Biochemist: What is the target, and where does the binder sit?

Structural biologist: It is a Bacillaceae transposase/invertase of the TIGR01784 family, possibly just one domain. An antibody Fv is modelled against two helical stretches, the loop between them and the N-terminus. Every structure and effect on binding here is computed, not measured.

Biochemist: The target sequence is: MLRRKDLLTTTELLEVRKLQNLILGSNSIFKTKRLERRIYEICENAEKRYHEFKGVKNERMDEISRIQDARREGKKEGVKEVVMALRNSGMQLKEISSYTHIDVQELELLLKE

The starting Fv is: VH: QVQLQESGPGLVAPSQSLSITCTVSGFSLSEHWMNWVRQPPGKGLEWLGMILPFGNKKYNSALKSRLSISKDNSKSQVFLKMNSLHTDDTARYYCARMDDPLMLYWGQGTTLTVSS VL: DIVLTQSPASLSASVGETVTITCRASGNIDTDVAWYQQKQGKSPQLLVYYASRLEDGVPSRFSGSGSGTQYSLKINSLQPEDFGSYYCQHYGTFPLTFGGGTKLEIK

Here is the predicted structure of the unmutated complex.
């Protein structure tokens, strides 16, 4: 049983199943241990990926809150600055739109100035 | 602290099935290889099989048709099932944690007697 | 399957003596050998692994040696607590196998 198979991509799940089949056919304790280590590494990388994503999302939520505050206070320059920072960090305009409730067209106009 | 404890029925009639449970504490079954070993009275040790962290199993080839090993990680339990018991299956049954192919941690064992 | 033949099956010795127990494998096992001590009524305890490496806490009077198909456990200057049964065990391939055991008794 995998620890967190819900965290694995389809490609990772297929690789784990391939490794488990190789373990079934292995007569060597040391080869079996290497194959198990590979499965462990796949699962560990998936857990690291999940935790890194969760940390990045938490930081972005703080920035999104600052955008909403700036809009309530009518501070367009503050909204633009945080929107630019989110985009430069890799967030797509569609994501920024869904979290801030600012239309993508408005975000595009804001960034043109 | 690592602890292992076996529990079983003690006495079983021939041709019936056995289920022995190994309950562990101080470590996760999702990270360690677990073995079953038995010892008939006055005789040597015999490896029965193992279950690996991700659920793969290996069995003693002479006993494979009668053995099934499983586990429940959330209950910290490993299970040994053996079908079609013979009086020759009378033994003390141990579970053991394997670290770096070595059986460092053993339970105290539980005695099974197969007798009519 | 690797068959391990231990000799002698039993051995009597006095405190202070040096004894050697041997384990012969049916094929080359490349030092993938462990030695276990079992005192009466107790679970086995690891003494030696990779043929010659002592587990932490094992007295230095124990030593293992060997290569290929021939392996030995040597106990220098026997102490009262050393009496019991000794098993070699192969772990390089499945199935894992134990030797038949050597019972070490006080003379």
């Amino acid at each position: 049983m995998l620890r967190r198979k819900d965290l694995l991509t389809t490609t990772e799940l297929l690789e784990v199943r391939k490794l488990q089949n190789l373990i079934l056919g292995s007569n060597s304790i040391f080869k079996t241990k290497r194959l198990e280590r590979r499965i462990y590494e796949i699962c560990e990388n998936a857990e690291k990926r999940y935790h890194e994503f969760k940390g990045v999302k938490n930081e972005r939520m703080d920035e999104i809150s600052r955008i909403q505050d700036a809009r309530r206070e009518g501070k367009k320059e503050g909204v633009k600055e945080v929107v630019m920072a989110l985009r430069n960090s890799g967030m797509q305009l569609k994501e920024i739109s869904s979290y801030t409730h600012i239309d993508v067209q408005e975000l595009e106009l804001l960034l043109k100035e | 602290q690592v602890q292992l404890q076996e529990s079983g029925p003690g006495l079983v009639a021939p041709s019936q099935s056995l289920s022995i449970t190994c309950t562990v504490s101080g470590f996760s079954l999702s990270e360690h290889w677990m073995n079953w070993v038995r010892q008939p009275p006055g005789k040597g040790l015999e490896w029965l099989g193992m279950i690996l962290p991700f659920g793969n199993k290996k069995y003693n080839s002479a006993l494979k048709s009668r053995l099934s090993i499983s586990k429940d990680n959330s209950k910290s339990q490993v299970f040994l099932k053996m079908n079609s018991l013979h009086t020759d299956d009378t033994a003390r049954y141990y579970c053991a944690r394997m670290d770096d192919p070595l059986m460092l941690y053993w339970g105290q064992g539980t005695t099974l007697t197969v007798s009519s | 399957d690797i068959v391990l033949t231990q000799s002698p099956a039993s051995l009597s010795a006095s405190v202070g003596e040096t004894v050697t127990i041997t384990c012969r494998a049916s094929g080359n096992i490349d030092t993938d050998v462990a030695w276990y001590q079992q005192k009466q009524g107790k679970s086995p305890q690891l003494l030696v692994y990779y043929a010659s490496r002592l587990e932490d806490g094992v007295p230095s009077r124990f030593s293992g040696s060997g290569s290929g198909t021939q392996y030995s456990l040597k106990i220098n200057s026997l102490q009262p607590e050393d009496f019991g049964s000794y098993y070699c065990q192969h772990y390089g391939t499945f199935p894992l196998t134990f030797g038949g055991g050597t019972k070490l008794e006080i003379k």

Structural biologist: Numbering runs sequentially along each chain. H: and L: mark the binder's heavy and light chains, and unprefixed residues are the target's.

Biochemist: Does L:Y91M make the binder stickier?

Structural biologist: No, it is predicted to be about equally sticky. The tyrosine in CDR-L3 rests against F30, whereas methionine only grazes I29. L:D32 loses F30 too, so that contact seems dispensable. We keep the starting design.

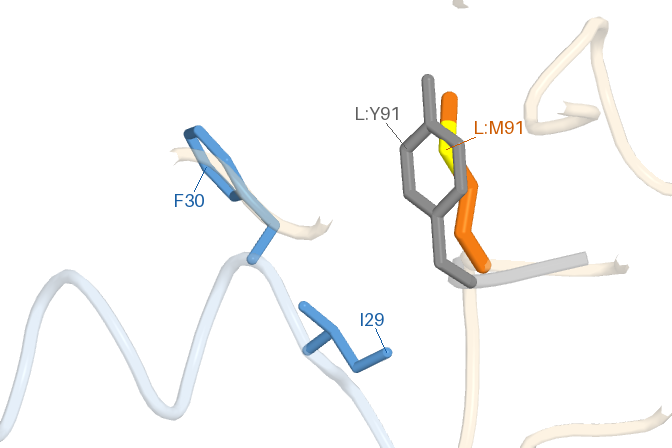
L:Y91M near I29 and F30, with the old side chain gray, the new one orange and target residues blue. Dashes in these pictures mark polar contacts in a single prediction; a bond that most other predictions lack is treated as absent in the text.

Biochemist: With H:W33D and H:F54R, would binding get stronger?

Structural biologist: No, it is predicted to weaken sharply, with no reliable pose. H:W33 in CDR-H1 covers I29, T32 and K33 and hydrogen-bonds to E36. H:F54 in CDR-H2 lies against L2, E36, I39 and Y40. Charged replacements probably suit these largely nonpolar contacts poorly, though we cannot apportion the blame.

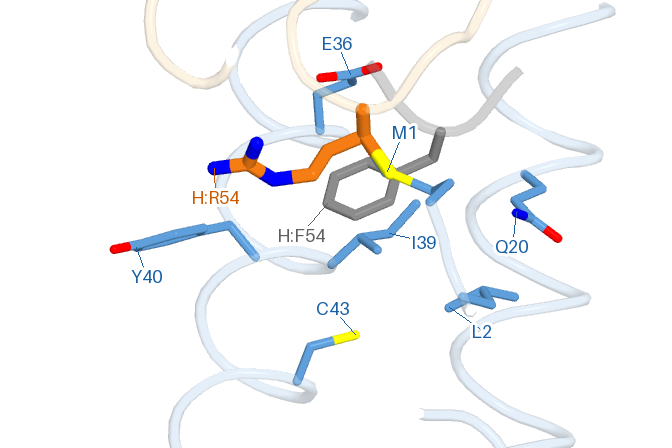
H:F54R with Q20, E36, I39 and Y40.

Biochemist: Do H:S30T and L:L96F loosen the hold?

Structural biologist: No, the modelled hold is essentially unaffected. In CDR-H1, serine's faint contact with R3 gives way to a threonine hydrogen bond to M1's backbone. In CDR-L3, phenylalanine meets I29 more fully than leucine, while L:D32 loses F30. Neither change is kept.

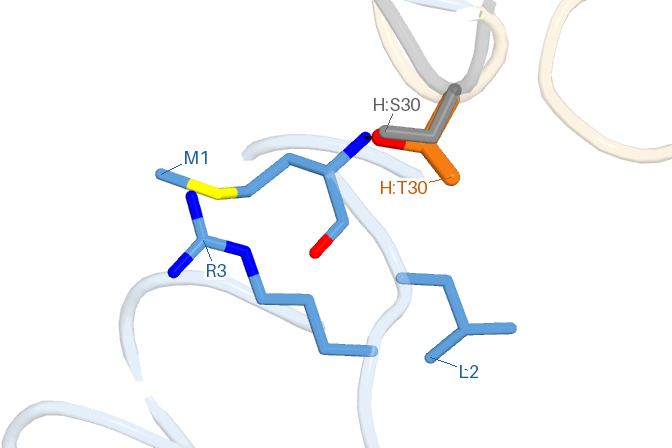
H:S30T beside M1, L2 and R3.

Biochemist: Rate H:G55N: helps, hurts or neutral?

Structural biologist: Neutral, by prediction. Neither residue makes lasting target contact from this CDR-H2 position, so the glycine stays.

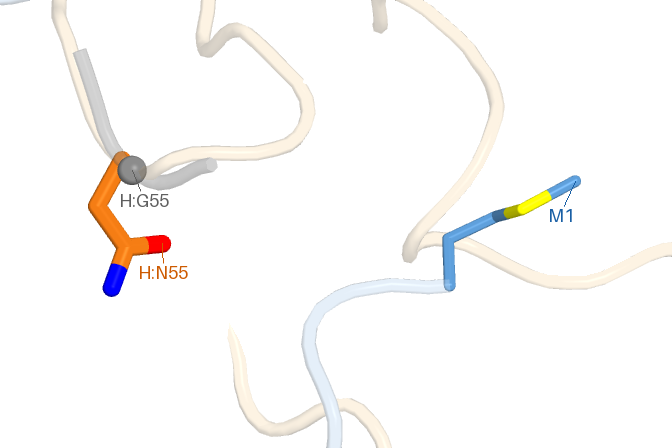
H:G55N with M1.

Biochemist: Do H:L102A and L:F94Y make it stickier?

Structural biologist: Yes, stickier in the model, and this becomes the running best. In CDR-L3, L:Y94 keeps phenylalanine's backbone bond to N27 and its packing against N27 and I29. It trades S28 for S26 and adds a hydrogen bond to T32, which a hydroxyl makes possible. L:D32 loses F30. Neither version of H:102, in CDR-H3, steadily touches the target, so tyrosine is the likelier cause, but it is not tested alone.

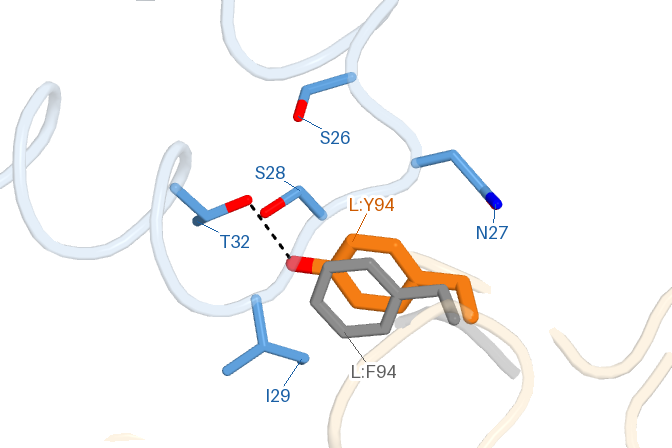
L:F94Y among S26, N27, S28, I29 and T32.

Biochemist: Would adding H:F54L and L:G92S strengthen binding?

Structural biologist: No, predicted binding falls steeply, and no trustworthy pose emerges. Leucine is hydrophobic but may not replace the flat ring against I39 and Y40. L:G92, in CDR-L3, bonds backbone to backbone with I29, and serine could disturb that. Either change may be responsible.

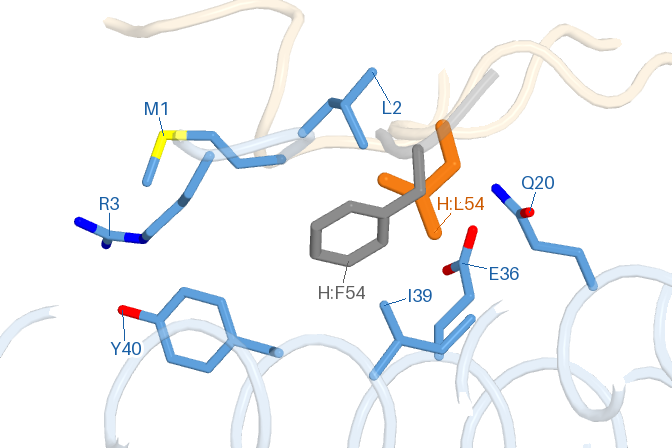
H:F54L near Q20, E36, I39 and Y40.

Biochemist: Does H:G55D reduce the hold?

Structural biologist: No, the predicted hold becomes firmer, giving a new running best. The contacts don't explain it: aspartate, like glycine, has no steady partner, and H:P53 loses its packing against E36. Since asparagine made no difference on the earlier background, the charge may matter.

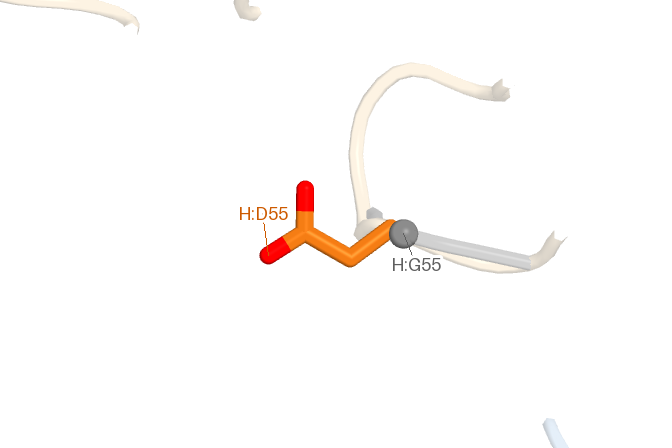
H:G55D, with no target residue close enough to draw.

Biochemist: How do H:E31R and L:L96F rate?

Structural biologist: They hurt badly in the prediction. In CDR-H1, glutamate brushes M1, whereas arginine brushes Y40. L:L96 now sits against I29, and phenylalanine makes less of that contact. H:S30 and H:W33 gain hydrogen bonds to Y40 and E36, but H:L52 loses E36, H:N56 its packing on Q20, and H:D100 its contact with K33. New hydrogen bonds need not mean a better fit.

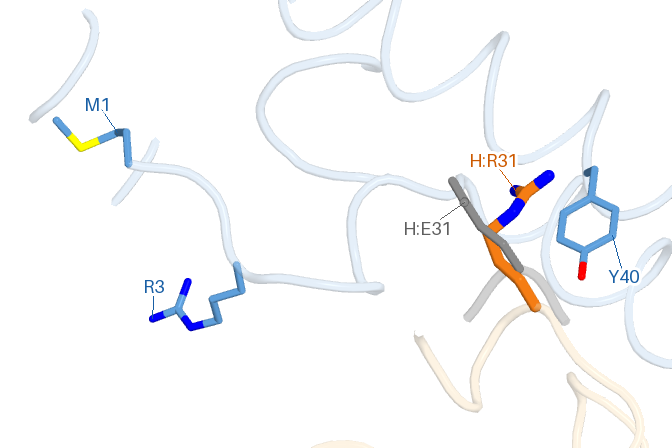
H:E31R with M1, R3 and Y40.

Biochemist: Is it stickier with H:E31R and L:G92H?

Structural biologist: No, less sticky, the model says. Arginine now lies against M1 and Y40, and histidine preserves the backbone bond to I29. H:W33 and H:P53 gain contact with E36, but the same three heavy-chain contacts disappear. That repetition points to the arginine, perhaps unwelcome near R3, although it is never isolated.

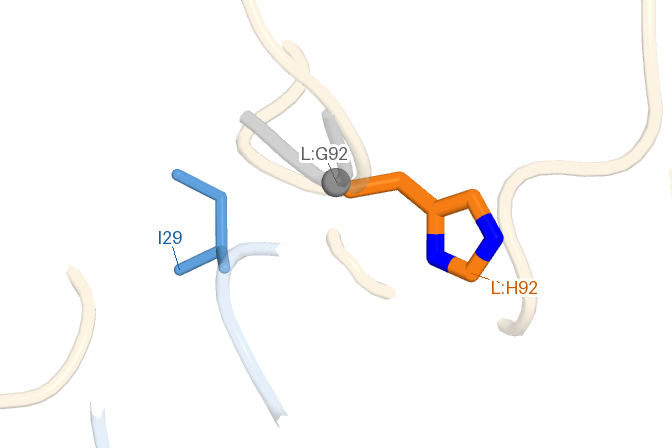
L:G92H beside I29.

Biochemist: If it carried H:N56H and L:Y50F, would binding improve?

Structural biologist: No, it is expected to be far weaker, and the model cannot place the binder confidently. H:N56, in CDR-H2, hydrogen-bonds to Q20's backbone and nestles against Q20 and I23, where a ring may be too bulky. L:Y50, in CDR-L2, only skims K33, making its lost hydroxyl the lesser suspect.

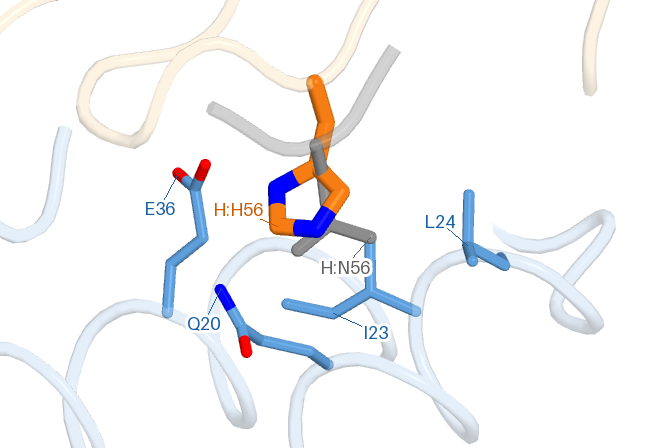
H:N56H with Q20, I23, L24 and E36.

Biochemist: Do L:G92L and L:Y94R weaken the hold?

Structural biologist: Yes, the predicted hold is greatly reduced, leaving no dependable pose. Both positions grip the target's backbone, at I29 and N27. Arginine also removes the tyrosine ring and the hydroxyl that can reach T32, a plausible cause, though leucine may contribute.

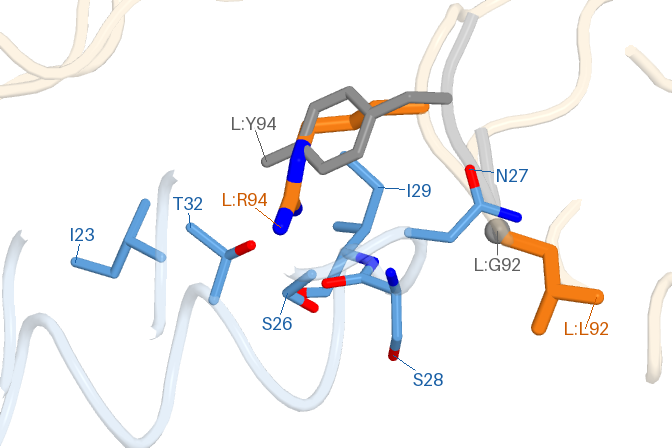
L:Y94R and L:G92L laid onto the earlier design's pose, near N27, I29 and T32.

Biochemist: Rate H:N56T with L:G92R.

Structural biologist: The pair is predicted to help, and becomes the running best. Threonine gives up asparagine's bond to Q20 and settles against I23 and L24, nonpolar neighbours that should suit its methyl group. Arginine retains the backbone bond to I29, so L:92 need not be glycine. H:D100 loses some packing against K33. Neither change can take sole credit.

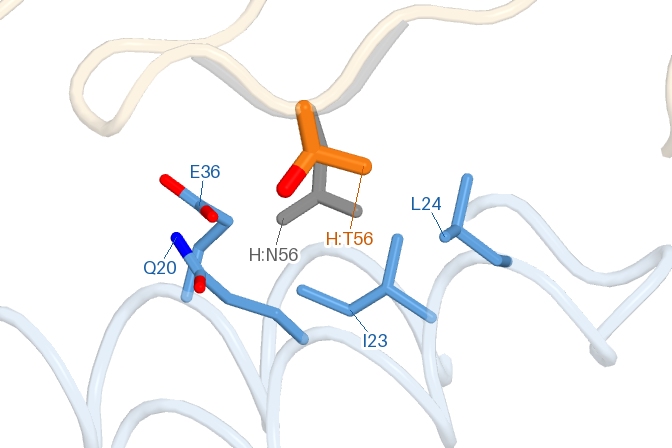
H:N56T with Q20, I23, L24 and E36.

Biochemist: Does L:D32N add stickiness?

Structural biologist: No, predicted binding is about the same. This CDR-L1 position now has no consistent target contact, with or without its charge. The aspartate stays.

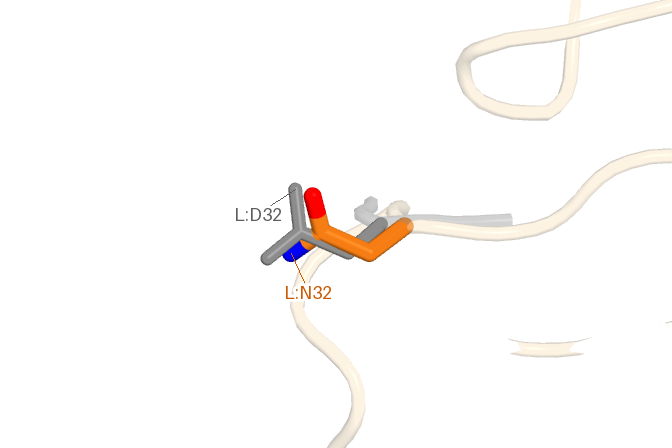
L:D32N, with no target residue within drawing range.

Biochemist: Would H:W33Y and H:P53L make binding stronger?

Structural biologist: No, in the model it weakens instead. Tyrosine keeps K33 and hydrogen-bonds to E36, but abandons tryptophan's contacts with I29 and T32. In CDR-H2, leucine engages E36, which proline hardly reaches, and H:F54 gains E36 too. Meanwhile H:F54 loses C43, and H:K58 its packing against I23 and L24. Extra contact with E36 apparently cannot repay those losses.

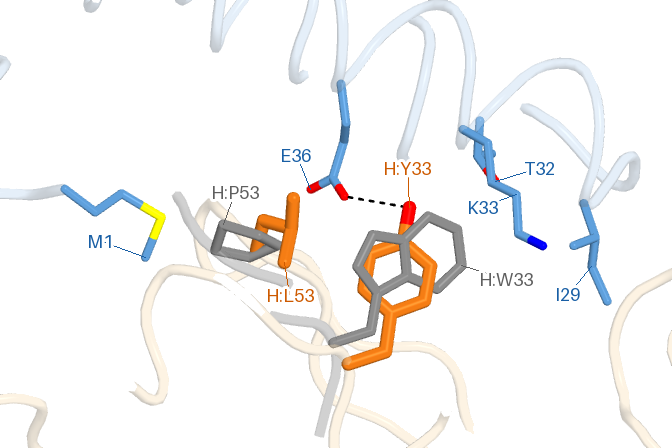
H:W33Y and H:P53L with I29, T32, K33 and E36.

Biochemist: Do L:Y91D and L:Y94R reduce the hold?

Structural biologist: Yes, drastically by prediction, with no credible pose. L:Y91 only grazes I29, though aspartate would put a charge near that nonpolar side chain. L:Y94 again loses its ring and hydroxyl. Both designs with L:Y94R fare very poorly, implicating it without isolating it.

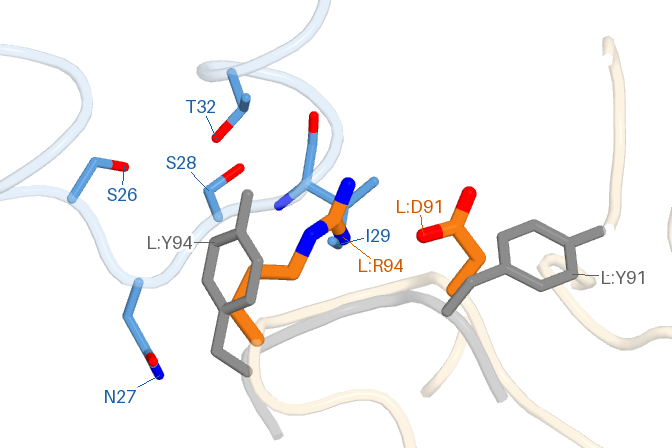
L:Y94R and L:Y91D laid onto the earlier design's pose, near N27, I29 and T32.

Biochemist: Which design is best overall?

Structural biologist: The one carrying H:G55D, H:N56T, H:L102A, L:G92R and L:F94Y. Its predicted binding is far better than the start's, with moderate confidence in the interface. Its sequence is: VH: QVQLQESGPGLVAPSQSLSITCTVSGFSLSEHWMNWVRQPPGKGLEWLGMILPFDTKKYNSALKSRLSISKDNSKSQVFLKMNSLHTDDTARYYCARMDDPAMLYWGQGTTLTVSS VL: DIVLTQSPASLSASVGETVTITCRASGNIDTDVAWYQQKQGKSPQLLVYYASRLEDGVPSRFSGSGSGTQYSLKINSLQPEDFGSYYCQHYRTYPLTFGGGTKLEIK

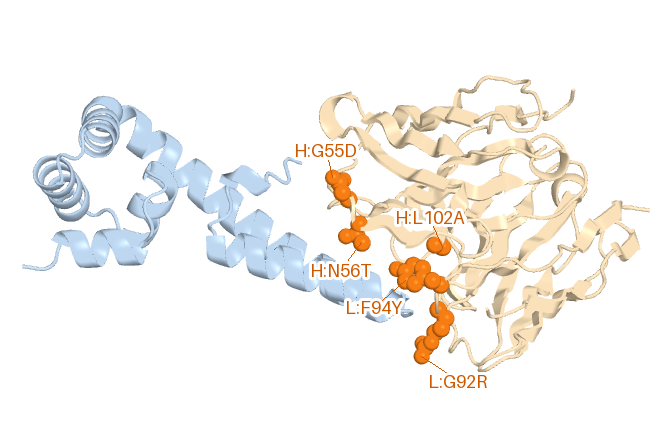
The final complex, with the target pale blue, the binder pale orange and changed side chains as orange spheres.

Biochemist: What does this target want from a binder?

Structural biologist: The predictions favor three aromatic anchors: H:W33 across I29, T32 and K33, H:F54 against R3, I39, Y40 and C43, and L:Y94 along N27 and I29, hydrogen-bonded to T32. Backbone bonds from L:92 and L:94 secure the target's loop, with L:L96 against I29. A compact H:T56 suits I23 and L24, H:K58 bonds to their backbone and that of S26, and H:D100 forms a salt bridge with K33. Aspartate is favored at H:55, for unclear reasons.

They disfavor shrinking or charging the anchors, arginine at H:31 and probably a ring at H:56. Those warnings all come from paired changes, so each remains an inference.